The target is a response regulator transcription factor from Alphaproteobacteria, possibly just one domain of it.

Target sequence: MAGGMTALLVVEDDPFQRETVCAYLAGQGFAVEGVGDGAAFRAAVAQAMPDAALVDIGLPGEDGFSLARWLRAQSPTVGIIMLTAASDLVDRVVGLESGADDYVTKPFEPRELLARLRAVMRRAGPEGARPAAAAA

Starting binder, a nanobody: QVQLQESGGGLVQPGGSLRLSCAASGSISRINLTGWYRQAPGKQRELVAAIFSSGFTNYADSVKGRFTISRDNAKNTVYLQMNSLKPEDTAVYYCTARLYRSSDDYWGQGTQVTVSS

Modelled complex:
């Protein structure tokens, strides 16, 4: 049997935003877990490494860039997308240094989020590159 | 090594119910994520429901409100309660599991569910 589950982990401190993102992604066929802070994020990763993580920059306490750096140190292959505030050229530079693969500005277009997530996971596949036909 | 065995499939009329079971056996390490996929003739396999070790659950939009996934850790068994079944739910249903710190998924052989008058 080919294929497997795609497991996502979302960290977002706003419970309504967290529920909205998780519900959307679950509706798209992902297995999605949502947590509210960095401690819960680290605990969830300790249980199992996700295939990709969505990390909000604006978390209370430990900032999202620190979580992304930590997660990248745990896994060179996990997909990491930062959820960023609209006015954030500086945040984008820091995001690139965090080991993140991409970013999505909040409020985000659901279809843009999905497209970027799929692209990140395509690059993170076994041996890296997916077939060229996926060229997105 | 983990083996997954599905049961509970069969023929049912529209509006009916079935309960699928997936029993895990073998060298059972910590299971992080279990779920149910289905594949109808001529269609791609799709996620139906998933449950994480934390208890967090997900459902495909097409089954929300009708299907419920649950787990009995003492029996290493995951269930899919399927209510209000429709002809479009007809498919082979596969159980799958991912272990702690593993990138590999284990799959059962599948159980046929047929919804027809």
């Amino acid at each position: 049997m080919a294929g497997g589950m795609t497991a996502l982990l979302v960290v977002e401190d706003d419970p309504f935003q967290r529920e909205t993102v998780c519900a959307y992604l679950a509706g798209q066929g992902f297995a999605v877990e949502g947590v509210g802070d960095g401690a819960a994020f680290r605990a969830a990763v300790a249980q199992a490494m996700p295939d990709a993580a969505l990390v909000d920059i604006g978390l209370p306490g430990e900032d999202g860039f620190s979580l992304a750096r930590w997660l990248r140190a745990q896994s060179p292959t996990v997909g990491i997308i930062m959820l960023t505030a609209a006015s954030d050229l500086v945040d984008r530079v820091v995001g690139l240094e965090s080991g993140a693969d991409d970013y999505v500005t909040k409020p985000f277009e659901p279809r843009e989020l999905l497209a970027r997530l799929r692209a990140v996971m395509r690059r993170a596949g076994p041996e890296g590159a997916r077939p060229a036909a996926a060229a997105a | 090594q983990v083996q997954l065995q599905e049961s509970g499939g069969g023929l049912v009329q529209p509006g009916g119910s079935l309960r699928l079971s997936c029993a895990a056996s073998g060298s059972i390490s910590r299971i992080n994520l279990t779920g149910w996929y289905r594949q109808a003739p001529g269609k791609q396999r799709e996620l139906v429901a998933a449950i994480f070790s934390s208890g967090f659950t997900n459902y495909a939009d097409s089954v929300k409100g009708r299907f419920t996934i649950s787990r009995d850790n003492a029996k290493n068994t995951v269930y899919l309660q399927m209510n209000s079944l429709k002809p479009e739910d007809t498919a082979v249903y596969y159980c799958t599991a991912r272990l702690y710190r593993s990138s590999d998924d284990y799959w059962g052989q599948g159980t046929q569910v047929t919804v027809s008058s």

The site centres on a target strand, Ala31 to Glu33, and an N-terminal loop carrying Gly4 and Met5. Around these lie helical Ala26 and Gln47 and loop residues Ala48 and Asp51. Numbering runs sequentially along each chain, without an antibody scheme.

All structures and effects on binding here are inferred by computation, not observed. Each round makes replacements in the baseline, the best binder so far.

## Round 1: R30G and F52N

In the binder's CDR1, Arg30 has no lasting target contact, while Phe52 in CDR2 lies against target Ala31, Val32 and Glu33. The double replacement scores far below the baseline, and no reliable binding mode emerges. Losing the ring that covers the strand is a plausible cause, though the two changes are not separated.

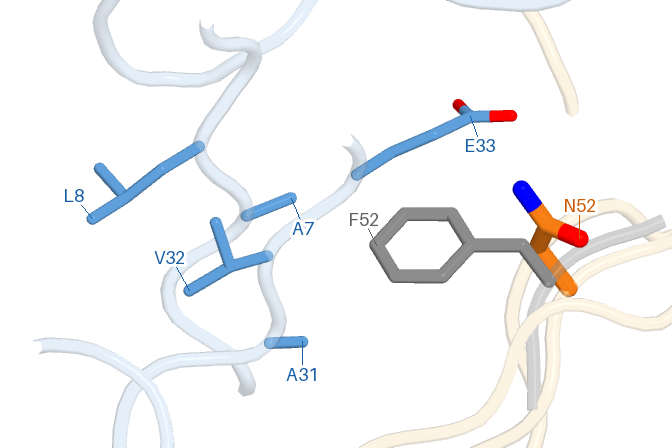
F52N overlaid on the earlier pose near target Ala31 to Glu33, with the old side chain gray, the new one orange and target residues blue. In every panel, a dashed line is a polar contact in that particular model; the text counts only contacts that most of the models share.

## Round 2: L33Q and R98K

Leu33 in CDR1 touches target Met5 and Ala31. Arg98 in CDR3 rests on Met5, hydrogen-bonds to its backbone and forms a salt bridge with target Asp51. The pair is predicted to be very harmful, leaving the binder's placement uncertain. Glutamine makes a hydrophobic contact polar, and lysine keeps the charge but offers fewer hydrogen-bond donors; either could matter.

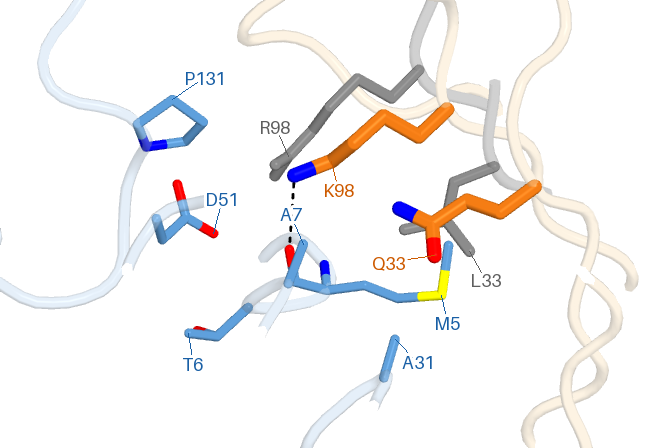
L33Q and R98K near target Met5, Ala31 and Asp51.

## Round 3: F52Y and F56W

Both CDR2 phenylalanines sit on the target strand, Phe52 over Ala31 to Glu33 and Phe56 over Val32 to Gly34. Enlarging both gives a design that scores well below the baseline. With no dependable model of the complex, crowding is only a guess.

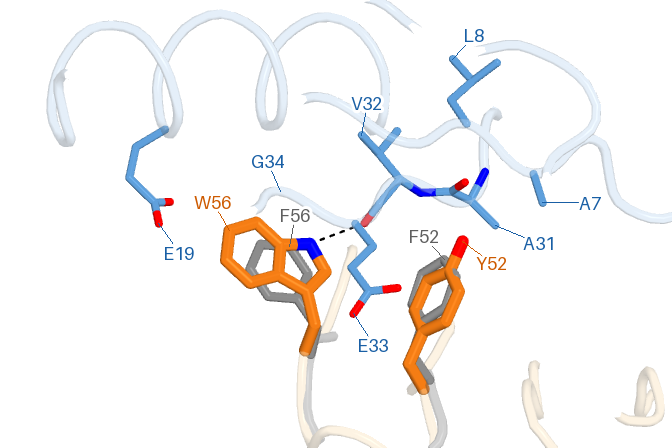
F52Y and F56W along target Ala31 to Gly34.

## Round 4: F56H and D105V

Phe56 covers target Val32 to Gly34, and Asp105 in CDR3 touches target Gly4 and Met5, hydrogen-bonding to the Met5 backbone. A large predicted loss follows, and the binder finds no convincing position. Valine has no side-chain hydrogen-bonding group, which may matter, but the histidine's share is unknown.

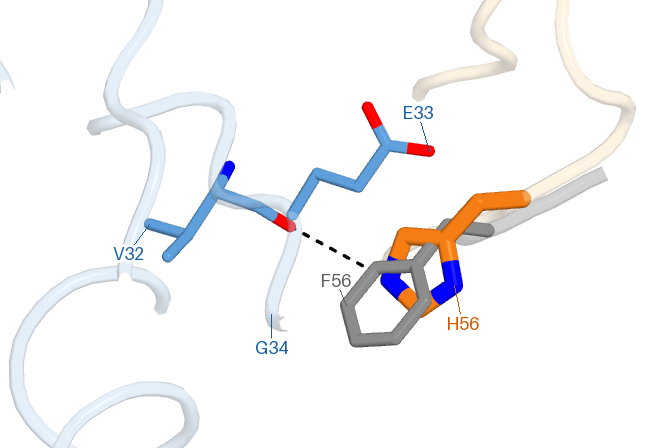
F56H beside target Val32, Glu33 and Gly34.

## Round 5: T96L

Thr96, at the base of CDR3, is one of several binder residues surrounding target Met5. Leucine here is predicted to be strongly harmful, with no trustworthy complex. The larger side chain may take up room that the methionine needs.

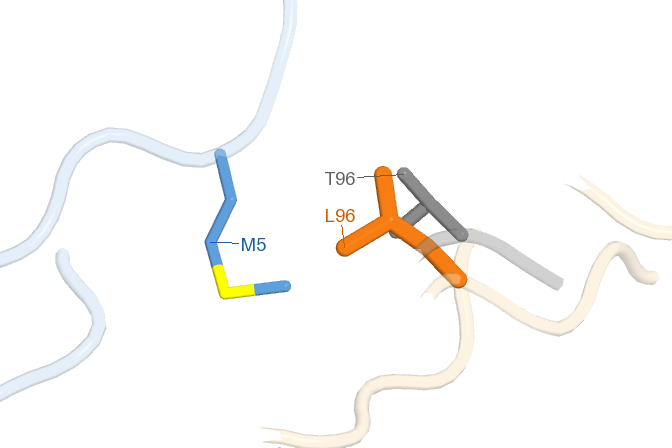
T96L next to target Met5.

## Round 6: F52V

This time Phe52, the ring over target Ala31 to Glu33, changes alone. The variant scores far below the baseline and cannot be placed with confidence. Valine is hydrophobic but short and branched, so the strand probably needs the breadth of a flat ring.

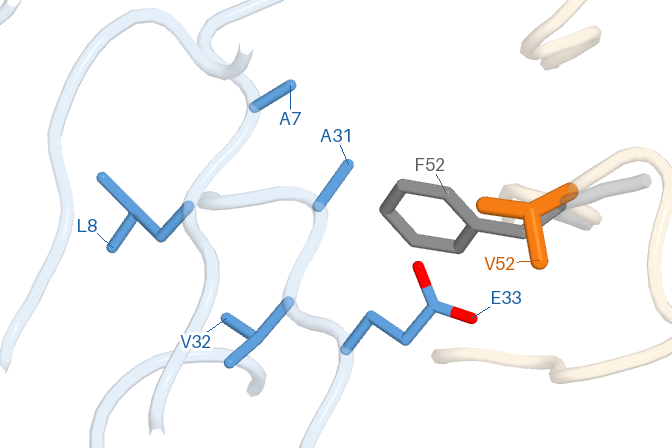
F52V overlaid on the earlier pose at target Ala31 to Glu33.

## Round 7: D105S

Asp105 lies against target Gly4 and Met5 and hydrogen-bonds to the latter's backbone. The predicted harm from serine is severe, and the binding mode becomes unclear. A short, neutral hydroxyl is apparently a poor substitute for the carboxylate.

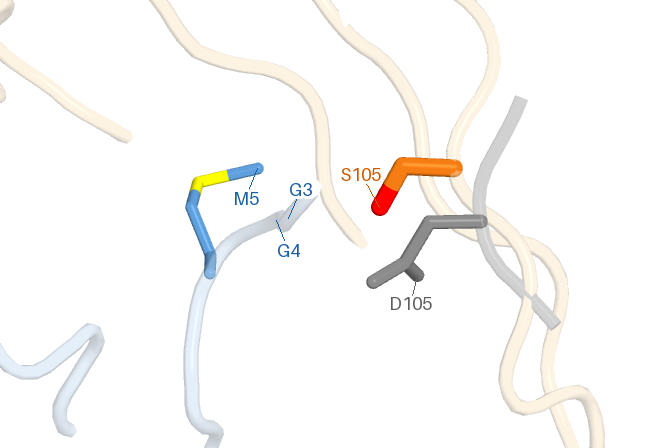
D105S near target Gly3, Gly4 and Met5.

## Round 8: N58F

Asn58 in CDR2 touches target Ala26, Ala31 and Val32 and hydrogen-bonds to the Val32 backbone. With phenylalanine, the design falls far below the baseline and has no reliable orientation. The ring cannot make that bond and may leave a backbone polar group buried without a partner.

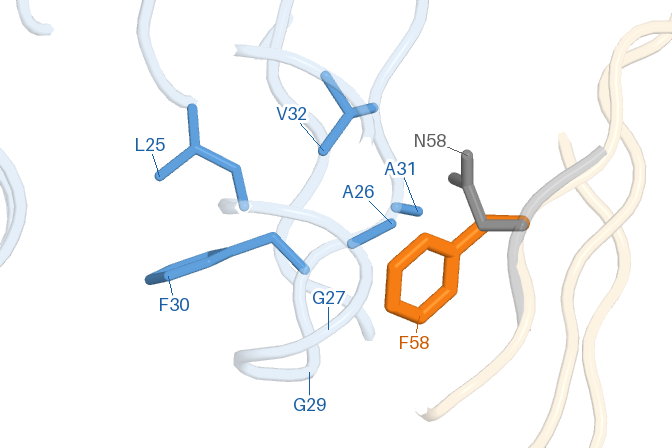
N58F overlaid on the earlier pose near target Ala26, Ala31 and Val32.

## Round 9: N58S and D105P

Both old residues hydrogen-bond to the target's backbone, Asn58 at Val32 and Asp105 at Met5. Replacing them together is predicted to be very harmful, and no credible complex results. Serine may fall short of the strand, while proline removes the carboxylate and constrains CDR3.

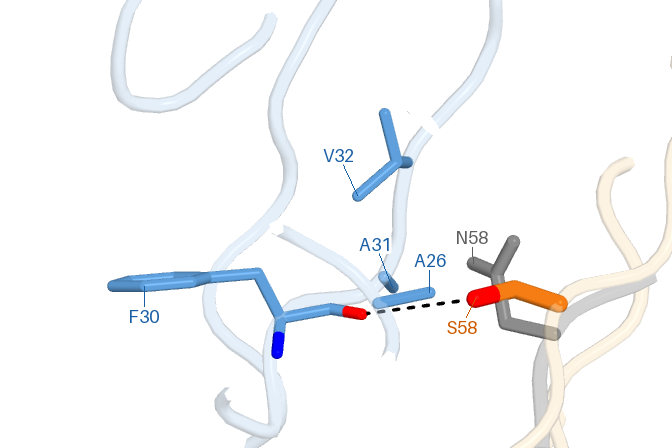
N58S near target Ala26, Ala31 and Val32.

## Round 10: R30Q

Arg30 in CDR1 has no persistent partner on the target. Glutamine is predicted to be harmless, scoring about level with the baseline, and is not kept. It finds no steady contact either, suggesting that the charge here matters little.

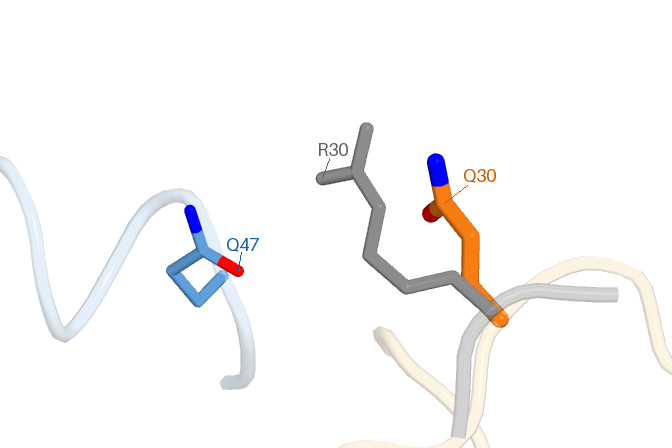
R30Q with target Gln47.

## Round 11: D105E

Glutamate lengthens Asp105, the neighbour of target Gly4 and Met5, by one carbon. The design scores below the baseline. Glu105 retains both contacts and the backbone hydrogen bond, although binder Trp107 leaves Gly4. Keeping the carboxylate probably explains why it fares better than serine, while the added length may disturb the local fit.

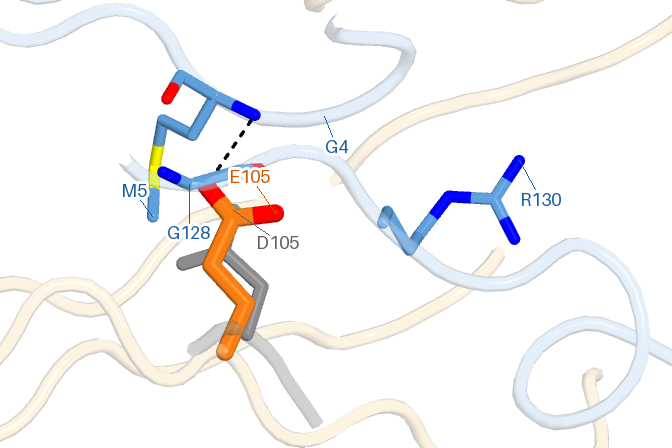
D105E beside target Gly4 and Met5.

## Round 12: F52K and N58W

Phe52 covers the target strand, and Asn58 hydrogen-bonds to it at Val32. The combination scores far below the baseline, without a dependable binding mode. Both the flat ring and the small amide are gone, and each position has already proved sensitive alone.

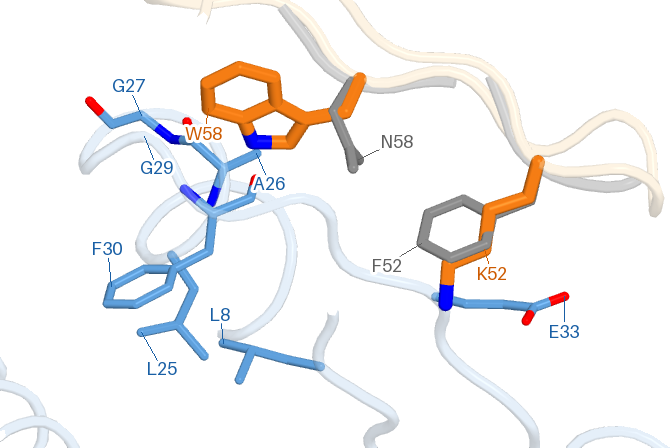
F52K and N58W overlaid on the earlier pose near target Ala26, Phe30 and Glu33.

## Round 13: N32Y

Asn32 in CDR1 touches only target Ala48. Tyrosine is predicted to be helpful, and this design becomes the baseline. Tyr32 keeps the Ala48 contact and adds a hydrogen bond to target Glu33, so its longer reach likely lets it bridge two parts of the site.

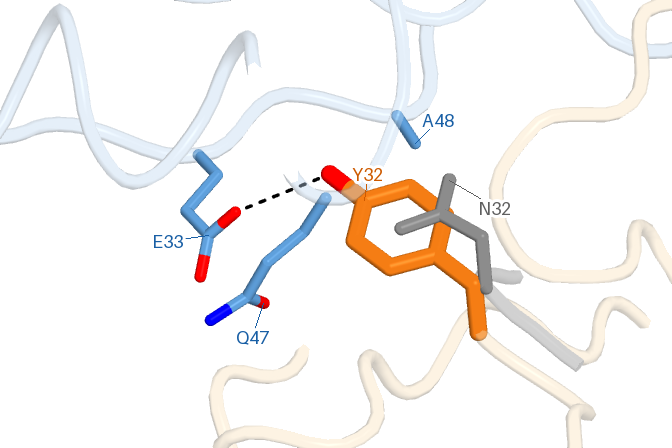
N32Y with target Glu33, Gln47 and Ala48.

## Round 14: F56S

In the current baseline, Phe56 rests on target Val32 and Glu33. The serine variant scores above it and is carried forward. Ser56 only grazes those residues, so the contacts do not explain the gain. This ring is evidently dispensable, and the losses in rounds 3 and 4 may owe more to the accompanying replacements.

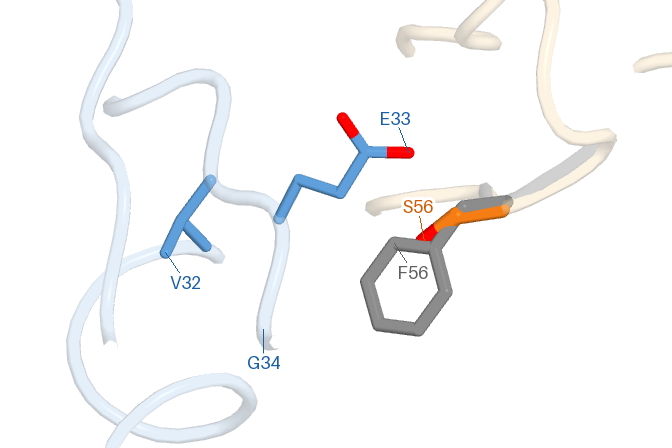
F56S beside target Val32, Glu33 and Gly34.

## Round 15: I28V and R101T

Ile28 in CDR1 has no lasting target contact, and Arg101 in CDR3 shares a backbone-to-backbone hydrogen bond with target Gln47. Together the replacements are predicted to be helpful, and both enter the baseline.

Neither new residue holds a steady contact, but the interface shifts. Binder Tyr37 gains a hydrogen bond to the target Met5 backbone, and binder Leu47 and Arg98 gain packing on Met5. Three binder–target contacts lapse: Tyr32 with Glu33, Leu47 with Phe30 and Trp107 with Gly4. A closer fit around Met5 may account for the gain, which cannot be assigned to either replacement.

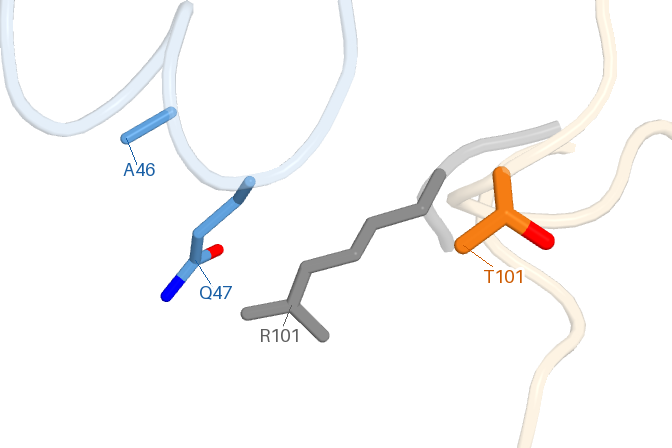
R101T near target Ala46 and Gln47.

## Round 16: A50P

Ala50 in CDR2 just brushes target Ala31. Proline scores far below the baseline. It does pack against Ala31, and binder Asp105 gains contact with target Gly4, but binder Asp61 loses a backbone-to-backbone hydrogen bond with target Gly27. Proline, rigid and lacking an amide hydrogen, may distort the binder strand that supports CDR2.

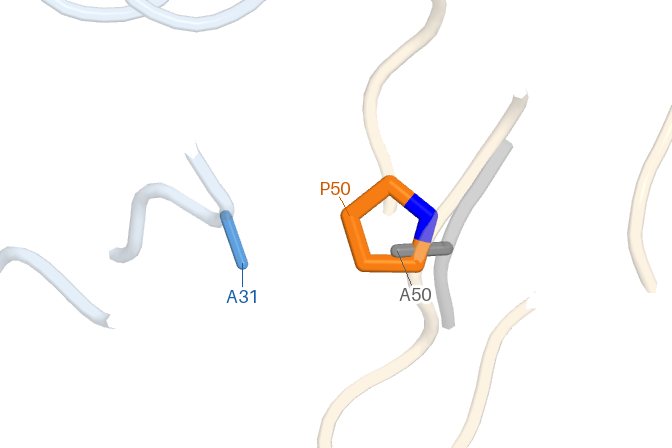
A50P against target Ala31.

## Round 17: R98F

Arg98 links target Met5, through packing and a backbone hydrogen bond, with target Asp51, through a salt bridge. Phenylalanine is predicted to be highly harmful, leaving the complex poorly defined. A ring might still pack, but it can supply neither polar interaction.

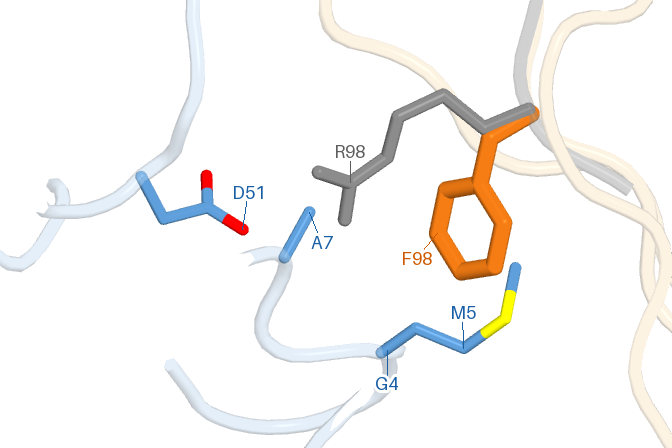
R98F overlaid on the earlier pose near target Met5 and Asp51.

## Round 18: N58R and R98F

Asn58 holds the target backbone at Val32, while Arg98 engages Met5 and Asp51. This pair scores far below the baseline, and the binder is modelled in a different pose. Arg58 forms salt bridges with target Asp63 and Glu97 but sits near like-charged target Arg69, and Phe98 rests on target Ala85, Ser87 and Val90. These contacts apparently do not compensate for the original anchors.

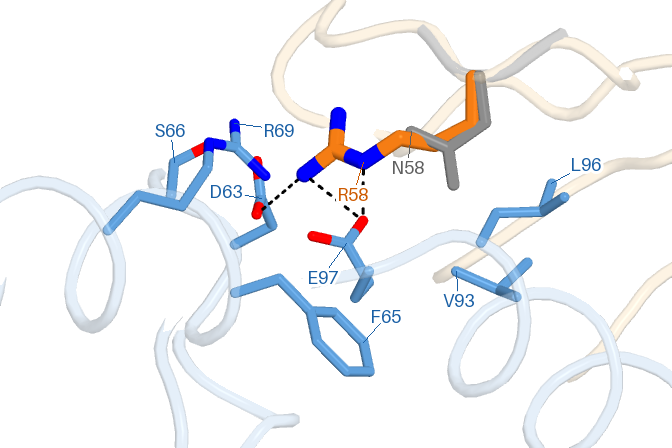
N58R near target Asp63, Arg69 and Glu97, with the old binder overlaid on the variant's pose.

## The resulting design

The best design comes from round 15 and carries I28V, N32Y, F56S and R101T. It scores far above the starting nanobody, with a confidently predicted interface.

Final sequence: QVQLQESGGGLVQPGGSLRLSCAASGSVSRIYLTGWYRQAPGKQRELVAAIFSSGSTNYADSVKGRFTISRDNAKNTVYLQMNSLKPEDTAVYYCTARLYTSSDDYWGQGTQVTVSS

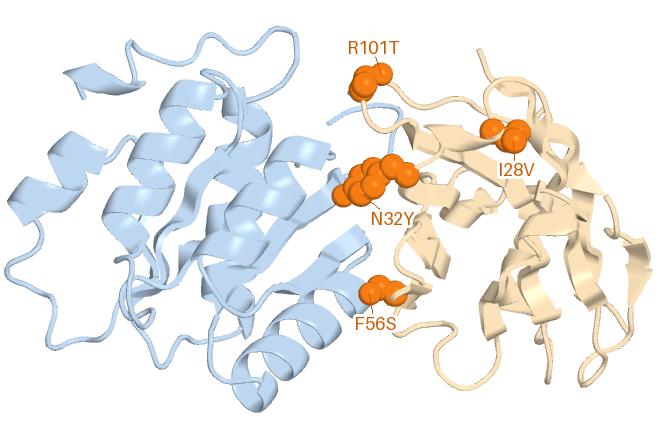
The final complex, with the target pale blue, the binder pale orange and side chains that differ from the start as orange spheres.

## What this target wants

The predictions favor a binder that surrounds target Met5 and satisfies the backbone beside it. Binder Leu33, Tyr37, Leu47 and a compact Thr96 provide packing, while Tyr37, Arg98 and Asp105 supply hydrogen bonds. Arginine at 98 also pairs with target Asp51, and aspartate outperforms glutamate and serine at 105.

Along the target strand, they favor a flat hydrophobic ring at binder position 52 and a small amide at 58 for the Val32 backbone. Binder Ser54 hydrogen-bonds to target Glu33, and binder Asp61 to the backbone of target Gly27. At the edges of the binder's interface, tyrosine suits 32, serine suits 56, and 30 tolerates glutamine.

They disfavor extra bulk at 96, proline at 50, loss of the ring at 52, and trading the polar anchors at 58 or 98 for aromatic side chains.